Substitutions in a nanobody against an RCK C-terminal domain-containing protein

The target was an RCK C-terminal domain-containing protein from unclassified Synechococcaceae.

Target sequence: MKDIAPVTMQVWIQPHSLYAGKRLSDIPLPEGCYLLGLVRDHRLLEDNSDLEIEINDYILAVALDPTHTAHLDSVLKRIEKHIEMTGAE

Starting nanobody, numbered sequentially along the chain: DVQLVESGGGVVQPGGSLRLSCVASGYSVRFMRFGWYRQAPGKEREKVAHIISASITDYADSAKGRFTISRDESKNTVYLQMNSLRPEDTAAYYCRARVYSTKKIYWGQGTLVTVSS

A model of the two together, with the target as the first chain:
């Protein structure tokens, strides 16, 4: 039996999230990570279509290898203001 | 190739309980999400319960509080515990799996549940 177990997560889309107003397909997922859909208004919306992400959605995703969990979490939590403020250095 | 085999259906009186099993082969259940669906005669197939992962489940309003979906990785099996059964729960019940990475969908052949006095 191999011992790697996938880790699923729910990540809250905050008002300043990079992804508010974007589509699920716009998320640059790490290798071995996949979207499962999102929760909106306490309801699970499947990831079958290219849903538009709204503020206060929870994105559902899975990392097949648990060692990628931190990377997946950081990708899903990106914010626009921080990126502009830090510049390119 | 993934195969799903349901069992546990039967005839039961109103208020009774049944436990449905969906045994998967060809792939580990830990890499898939599962759902139970049902179809009554003359009706469209409808969602009953989903288990996305060990910690994330979702239920149709008609099932909440009465049905519980679970999975046992050691037996590569997904269950639906159905309590407080009603005549309107009478239907063919189907197990559905969807692989996380490929999104491929697999269906079982179904197991019949009849709730009648």
């Amino acid at each position: 039996m191999k011992d790697i177990a996938p880790v699923t997560m729910q990540v809250w889309i905050q008002p300043h999230s990079l992804y508010a107003g974007k589509r699920l397909s716009d998320i640059p997922l790490p290798e071995g990570c996949y979207l499962l859909g999102l929760v909106r208004d306490h309801r699970l919306l499947e990831d079958n279509s290219d849903l538009e992400i709204e503020i206060n959605d929870y994105i559902l995703a899975v990392a097949l290898d648990p060692t990628h969990t931190a990377h997946l979490d950081s990708v899903l939590k990106r914010i626009e203001k921080h990126i502009e403020m830090t510049g390119a250095e | 190739d993934v195969q799903l085999v349901e069992s546990g259906g039967g005839v039961v009186q109103p208020g009774g309980s049944l436990r449905l099993s969906c045994v998967a082969s060809g792939y580990s259940v830990r890499f898939m999400r599962f759902g139970w669906y049902r179809q009554a005669p003359g009706k469209e197939r409808e969602k009953v319960a989903h288990i996305i992962s060990a910690s994330i489940t979702d239920y149709a309003d008609s099932a909440k509080g009465r049905f519980t979906i679970s999975r046992d990785e050691s037996k590569n099996t997904v269950y639906l515990q159905m309590n407080s059964l009603r005549p309107e729960d009478t239907a063919a019940y189907y197990c559905r799996a969807r692989v996380y990475s490929t999104k491929k969908i697999y269906w079982g052949q179904g197991t019949l549940v009849t709730v009648s006095s």

Nothing was measured in a lab, and both the structures and the effects on binding were computed predictions.

The first variant carried Ser101Glu in the binder's CDR3, where serine rested against target Tyr34. It was predicted to bind the target worse than the starting design, which stayed the running best. Glutamate kept the contact and added a hydrogen bond to Tyr34, so the contacts did not explain the loss.

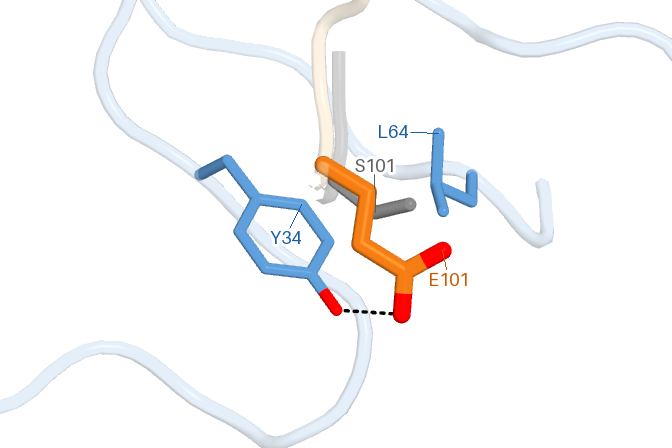
Ser101Glu beside target Tyr34 and Leu64, with the old side chain gray, the new one orange and target residues blue. Only one of the repeated predictions is pictured each time, with dashes for its possible hydrogen bonds; the text goes by what most predictions agree on, which may be fewer bonds.

Phe31Tyr in CDR1 came together with Tyr100Leu in CDR3. Phe31 had touched target Pro6, and Tyr100 had lain against target Pro6, Leu36, Val62 and Leu64. With the running best as the baseline, the pair sharply lowered predicted affinity. No reliable pose emerged. Leucine may have been too small to cover that hydrophobic patch, but the two effects could not be separated.

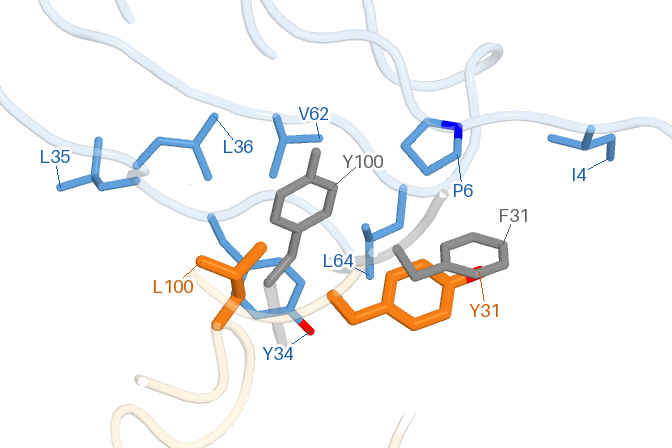
Tyr100Leu and Phe31Tyr with target Ile4, Pro6, Tyr34, Leu35, Leu36, Val62 and Leu64.

Ser101Asp again replaced the CDR3 serine next to target Tyr34. In this variant, predicted recognition of the target was improved, and it became the running best. Aspartate touched both target Tyr34 and Leu64, and binder Tyr37 gained a hydrogen bond to target Glu46. Since aspartate and glutamate share a charge, the shorter side chain probably made the difference.

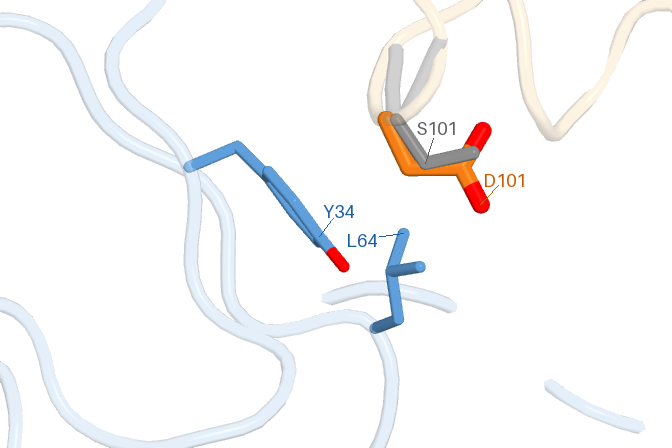
Ser101Asp beside target Tyr34 and Leu64.

Arg98Leu replaced a CDR3 arginine that formed a salt bridge with target Asp47. The computed verdict was destabilizing for binding, and the variant was dropped. Leucine found no lasting contact. Binder Arg33 switched its salt bridge from target Asp47 to Glu46, and contacts at binder Arg30 and His50 also shifted. This acidic stretch of the target likely suited a positive partner better than a hydrocarbon.

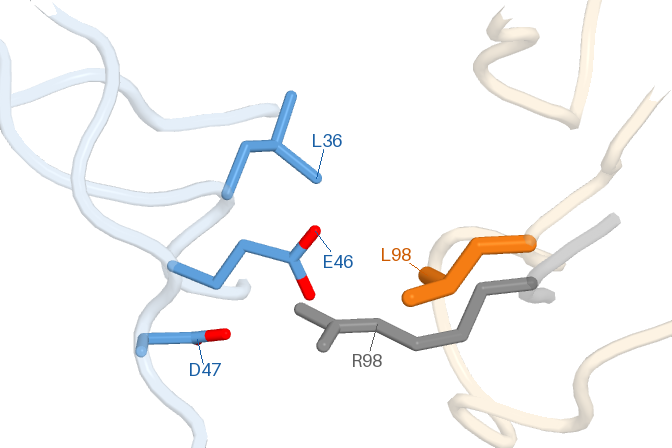
Arg98Leu with target Leu36, Glu46 and Asp47.

Arg30Ser was paired with Tyr100Lys. Arg30, in CDR1, had hydrogen-bonded to the backbone of target Lys2 and Ile4, while Tyr100 covered the patch around target Leu36 and Val62. These substitutions greatly weakened modelled binding, and the binder could not be placed with confidence. The loss of arginine's reach, a charge on a nonpolar patch, or both could have been responsible.

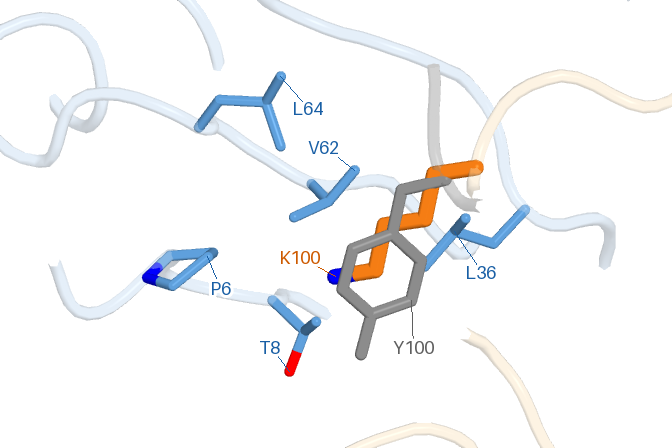
Tyr100Lys laid onto the earlier design's pose, with target Pro6, Thr8, Leu36, Val62 and Leu64.

Ser28Ile changed a CDR1 residue that had no persistent contact with the target. Per the model, binding moved far downward relative to the running best. The pose became uncertain, which no direct contact of the serine explained. A bulky, branched residue may have altered the shape of the loop.

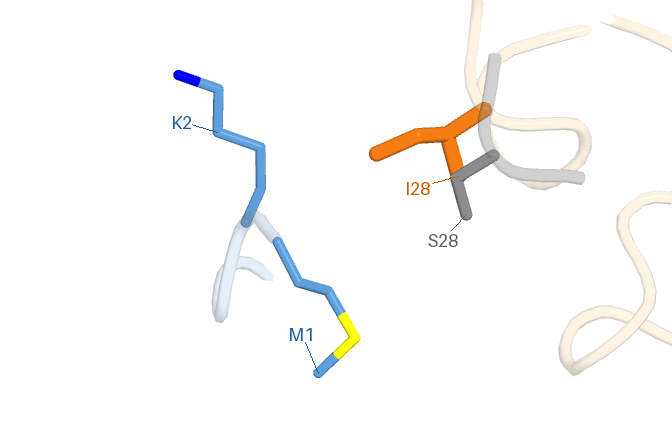
Ser28Ile with target Met1 and Lys2.

Phe31Val replaced the CDR1 ring lying on target Pro6. The variant was predicted to bind the target much worse. Valine made no stable contact, and the interface rearranged: binder His50 lost target Leu44 and Glu46, while binder Lys47 gained a salt bridge to Glu46. Valine was probably too short to reach Pro6.

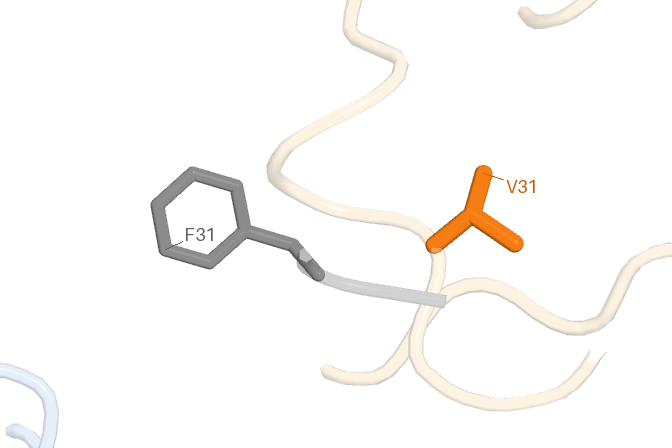
Phe31Val with the old binder laid onto the new pose and no target residue close enough to draw.

Arg33Ile in CDR1 was combined with Asp101Thr in CDR3. Arg33 had made a hydrogen bond to the backbone of target Leu36 and a salt bridge with target Asp47, and Asp101 had touched target Tyr34 and Leu64. Against the running best, the pair raised predicted affinity, and both were carried forward. Isoleucine packed against target Leu36 and threonine kept aspartate's partners. Binder Arg98 gained a hydrogen bond to the backbone of target Asp47, while binder Tyr37 and His50 lost theirs to target Glu46. Nonpolar packing may have outweighed the lost polar bonds, though neither substitution could be credited alone.

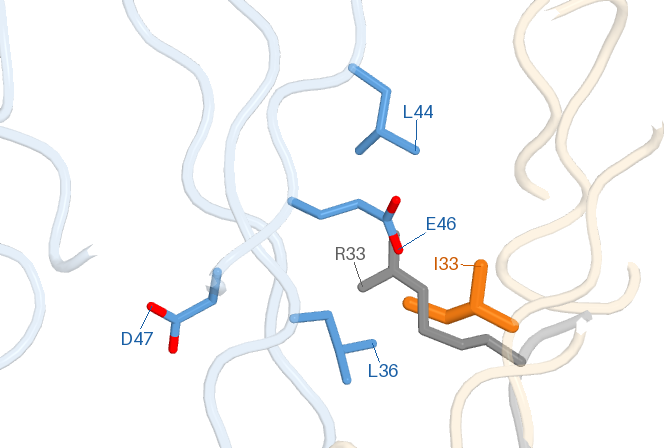
Arg33Ile with target Leu36, Leu44, Glu46 and Asp47.

Phe31Leu put an aliphatic side chain in place of the ring on target Pro6. In this variant, predicted recognition was about equal to that of the running best, which was retained. Leucine reached target Ile4 as well as Pro6, suggesting that the position needed nonpolar reach more than aromaticity.

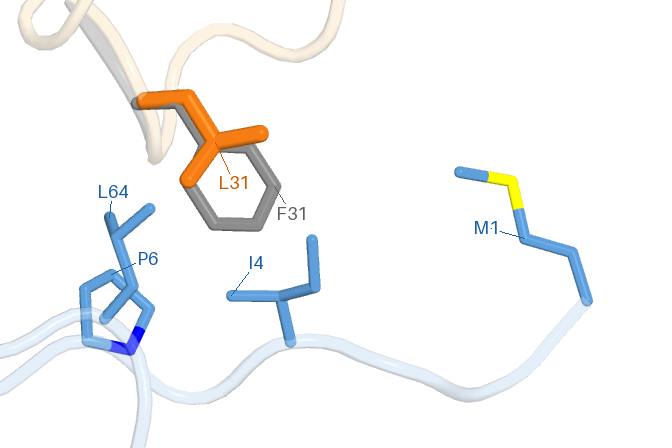
Phe31Leu with target Met1, Ile4, Pro6 and Leu64.

Asp58Leu changed a CDR2 aspartate that sat against target Leu44. The computed verdict was stabilizing for binding, making this the running best. Leucine contacted both target Val39 and Leu44. Nearby, binder Ile52 gained target Leu60 and binder Ile56 gained target Thr8 and Met9, although binder Arg98 lost its backbone hydrogen bond. Replacing a charge with a hydrocarbon likely let CDR2 settle onto the nonpolar face of the target's strands.

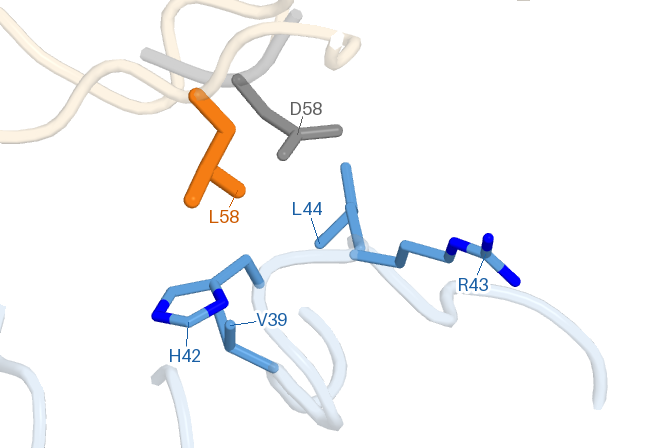
Asp58Leu with target Val39, His42, Arg43 and Leu44.

Tyr100Trp enlarged the CDR3 ring, which by then lay on target Thr8, Leu36 and Val62. The substitution greatly weakened predicted binding. Tryptophan kept those partners and added target Pro6 and Leu64, but binder Ile52 lost target Leu44 and binder Ile56 lost target Met9. The larger ring may have gained its contacts at the expense of the fit of CDR2.

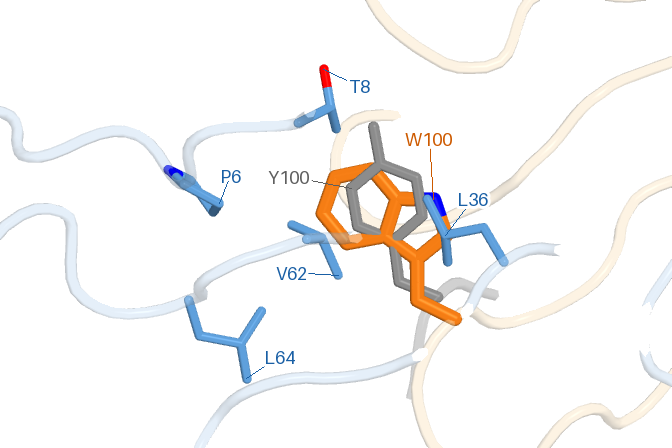
Tyr100Trp with target Pro6, Thr8, Leu36, Val62 and Leu64.

Ile33Pro replaced the CDR1 isoleucine touching target Leu36. Modelled binding moved downward from the running best. Proline held no steady contact, and binder Leu58 lost target Leu44. Its short ring and constrained backbone probably disturbed the packing in this region.

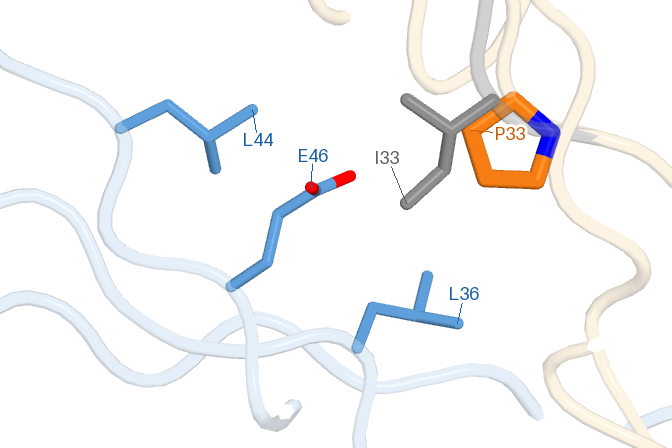
Ile33Pro with target Leu36, Leu44 and Glu46.

Phe31Tyr, this time alone, added a hydroxyl to the ring on target Pro6. The variant was predicted to bind about as well as the running best and was not adopted. Tyrosine kept Pro6 and added a hydrogen bond to the backbone of target Ile4, with no evident benefit. This pointed to Tyr100Leu as the likelier cause of the earlier paired loss, although the background had since changed.

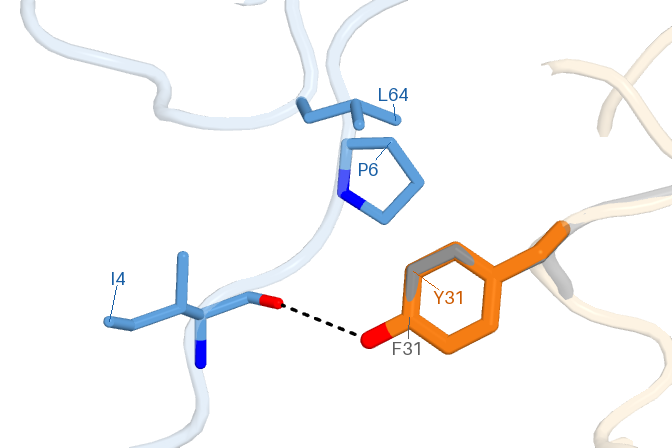
Phe31Tyr with target Ile4, Pro6 and Leu64.

Ser53Asn and Leu58Phe were made together in CDR2. Ser53 had touched and hydrogen-bonded to target Thr8, and Leu58 had lain on target Val39 and Leu44. With the running best as the baseline, the pair lowered predicted affinity. Asparagine only grazed Thr8, while phenylalanine kept leucine's partners and added target Arg43. Binder Tyr100 lost target Thr8, and binder Lys47 lost a hydrogen bond to the backbone of target Leu44. Extra bulk at either position could have shifted the binder.

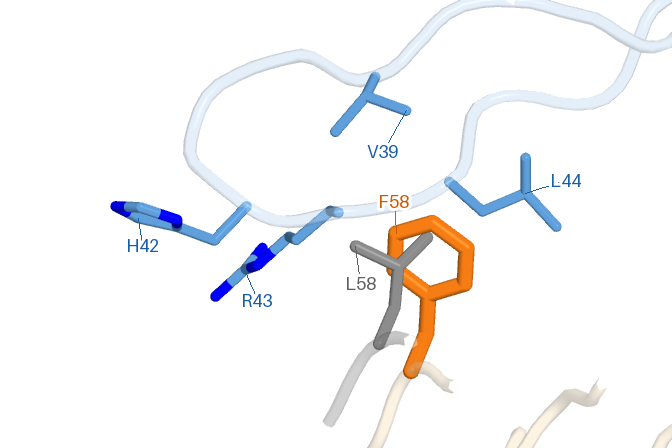
Leu58Phe with target Val39, His42, Arg43 and Leu44.

Ile56Val in CDR2 accompanied Tyr100Asp. Ile56 had spanned target Thr8, Met9, Gln10 and Leu60, and Tyr100 had covered target Thr8, Leu36 and Val62. Predicted recognition was far poorer than in the running best, with no dependable pose. A short, charged residue on the hydrophobic patch was a plausible cause, but the smaller valine may have contributed.

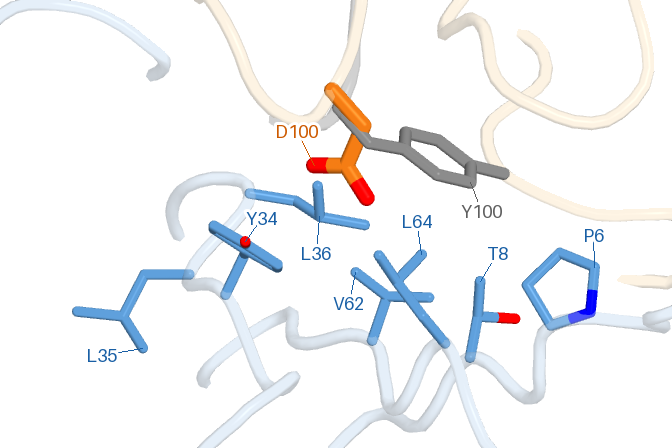
Tyr100Asp laid onto the earlier design's pose, with target Pro6, Thr8, Tyr34, Leu35, Leu36, Val62 and Leu64.

Ser53Asn was then made alone, at the serine that packed against and hydrogen-bonded to target Thr8. The computed verdict was destabilizing for binding. Asparagine kept a hydrogen bond but lost the packing. Some contacts formed elsewhere, but binder Ile56 lost target Thr8 and binder Ile52 lost target Leu44. Serine's small size seemed to allow a closer fit to this strand.

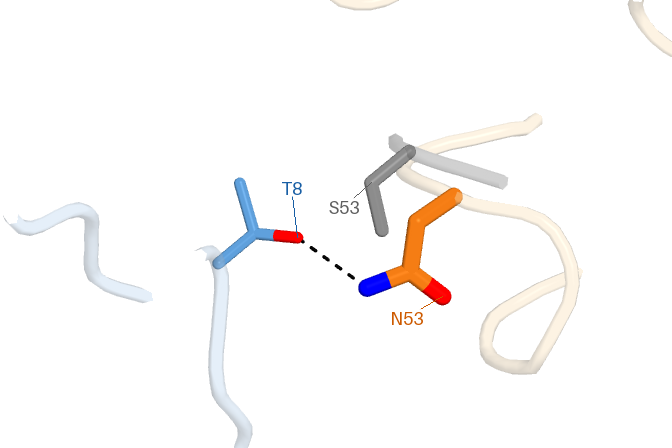
Ser53Asn beside target Thr8.

Ile52Asp and Leu58Ser made two CDR2 positions polar. Ile52 had touched target Leu44 and Leu60, and Leu58 had touched target Val39 and Leu44. Together the substitutions severely weakened modelled binding, leaving no trustworthy pose. Polar side chains were probably poor partners for this hydrophobic surface, though each one's share was unknown.

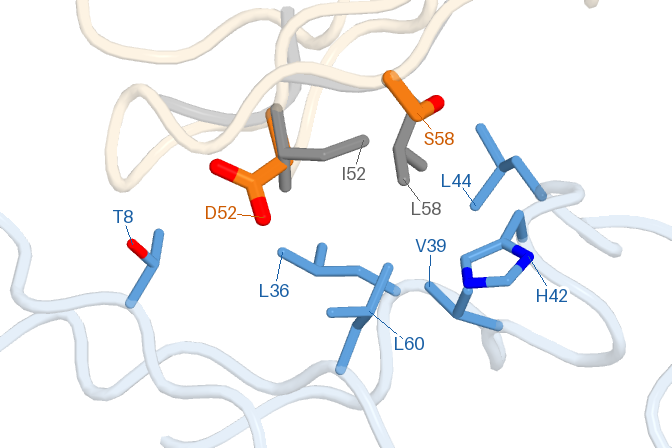
Ile52Asp and Leu58Ser laid onto the earlier design's pose, with target Thr8, Leu36, Val39, His42, Leu44 and Leu60.

Phe31Pro replaced the CDR1 phenylalanine resting on target Pro6. Per the model, binding moved steeply downward relative to the running best. The new proline made no lasting contact, and binder Ile52 and Ile56 both lost target partners, although Ile52 picked up target Thr8. Like valine, proline probably lacked the reach, and it may also have bent the loop.

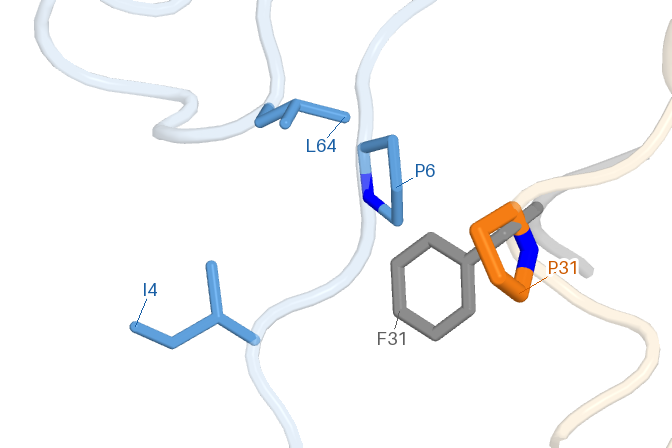
Phe31Pro with target Ile4, Pro6 and Leu64.

The overall best design was the one reached with Asp58Leu. It differed from the start by Arg33Ile, Asp58Leu and Ser101Thr, the last by way of aspartate. It was predicted to bind far better than the starting nanobody, with a confidently modelled interface.

Final sequence: DVQLVESGGGVVQPGGSLRLSCVASGYSVRFMIFGWYRQAPGKEREKVAHIISASITLYADSAKGRFTISRDESKNTVYLQMNSLRPEDTAAYYCRARVYTTKKIYWGQGTLVTVSS

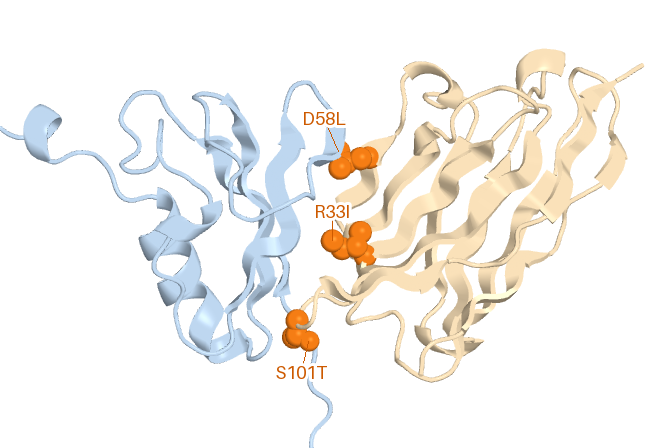
The whole final complex, with the target pale blue, the binder pale orange and the side chains that differ from the start as orange spheres.

The predictions favored a binder that covered the nonpolar face of the target's strands with side chains of matching size. In the best design, binder Ile33 lay on target Leu36, and binder Ile52, Ile56 and Leu58 spread across target Val39, Leu44, Leu60 and the strand from Thr8 to Gln10. Binder Tyr100 covered target Thr8, Leu36 and Val62. Every variant that replaced this tyrosine fared far worse, though only tryptophan was tested alone.

Around that core, the predictions favored phenylalanine, leucine or tyrosine at binder position 31 to reach target Pro6, a small serine at 53 against target Thr8, and a short residue such as aspartate or threonine at 101 beside target Tyr34 and Leu64. Arginine was preferred to leucine at binder position 98, facing target Glu46 and Asp47. They disfavored polar or charged replacements in the hydrophobic core, extra bulk at 53 or 100, glutamate at 101, valine at 31, proline at 31 or 33, and isoleucine at 28. An added contact was not enough by itself to improve predicted binding, particularly when packing elsewhere was lost.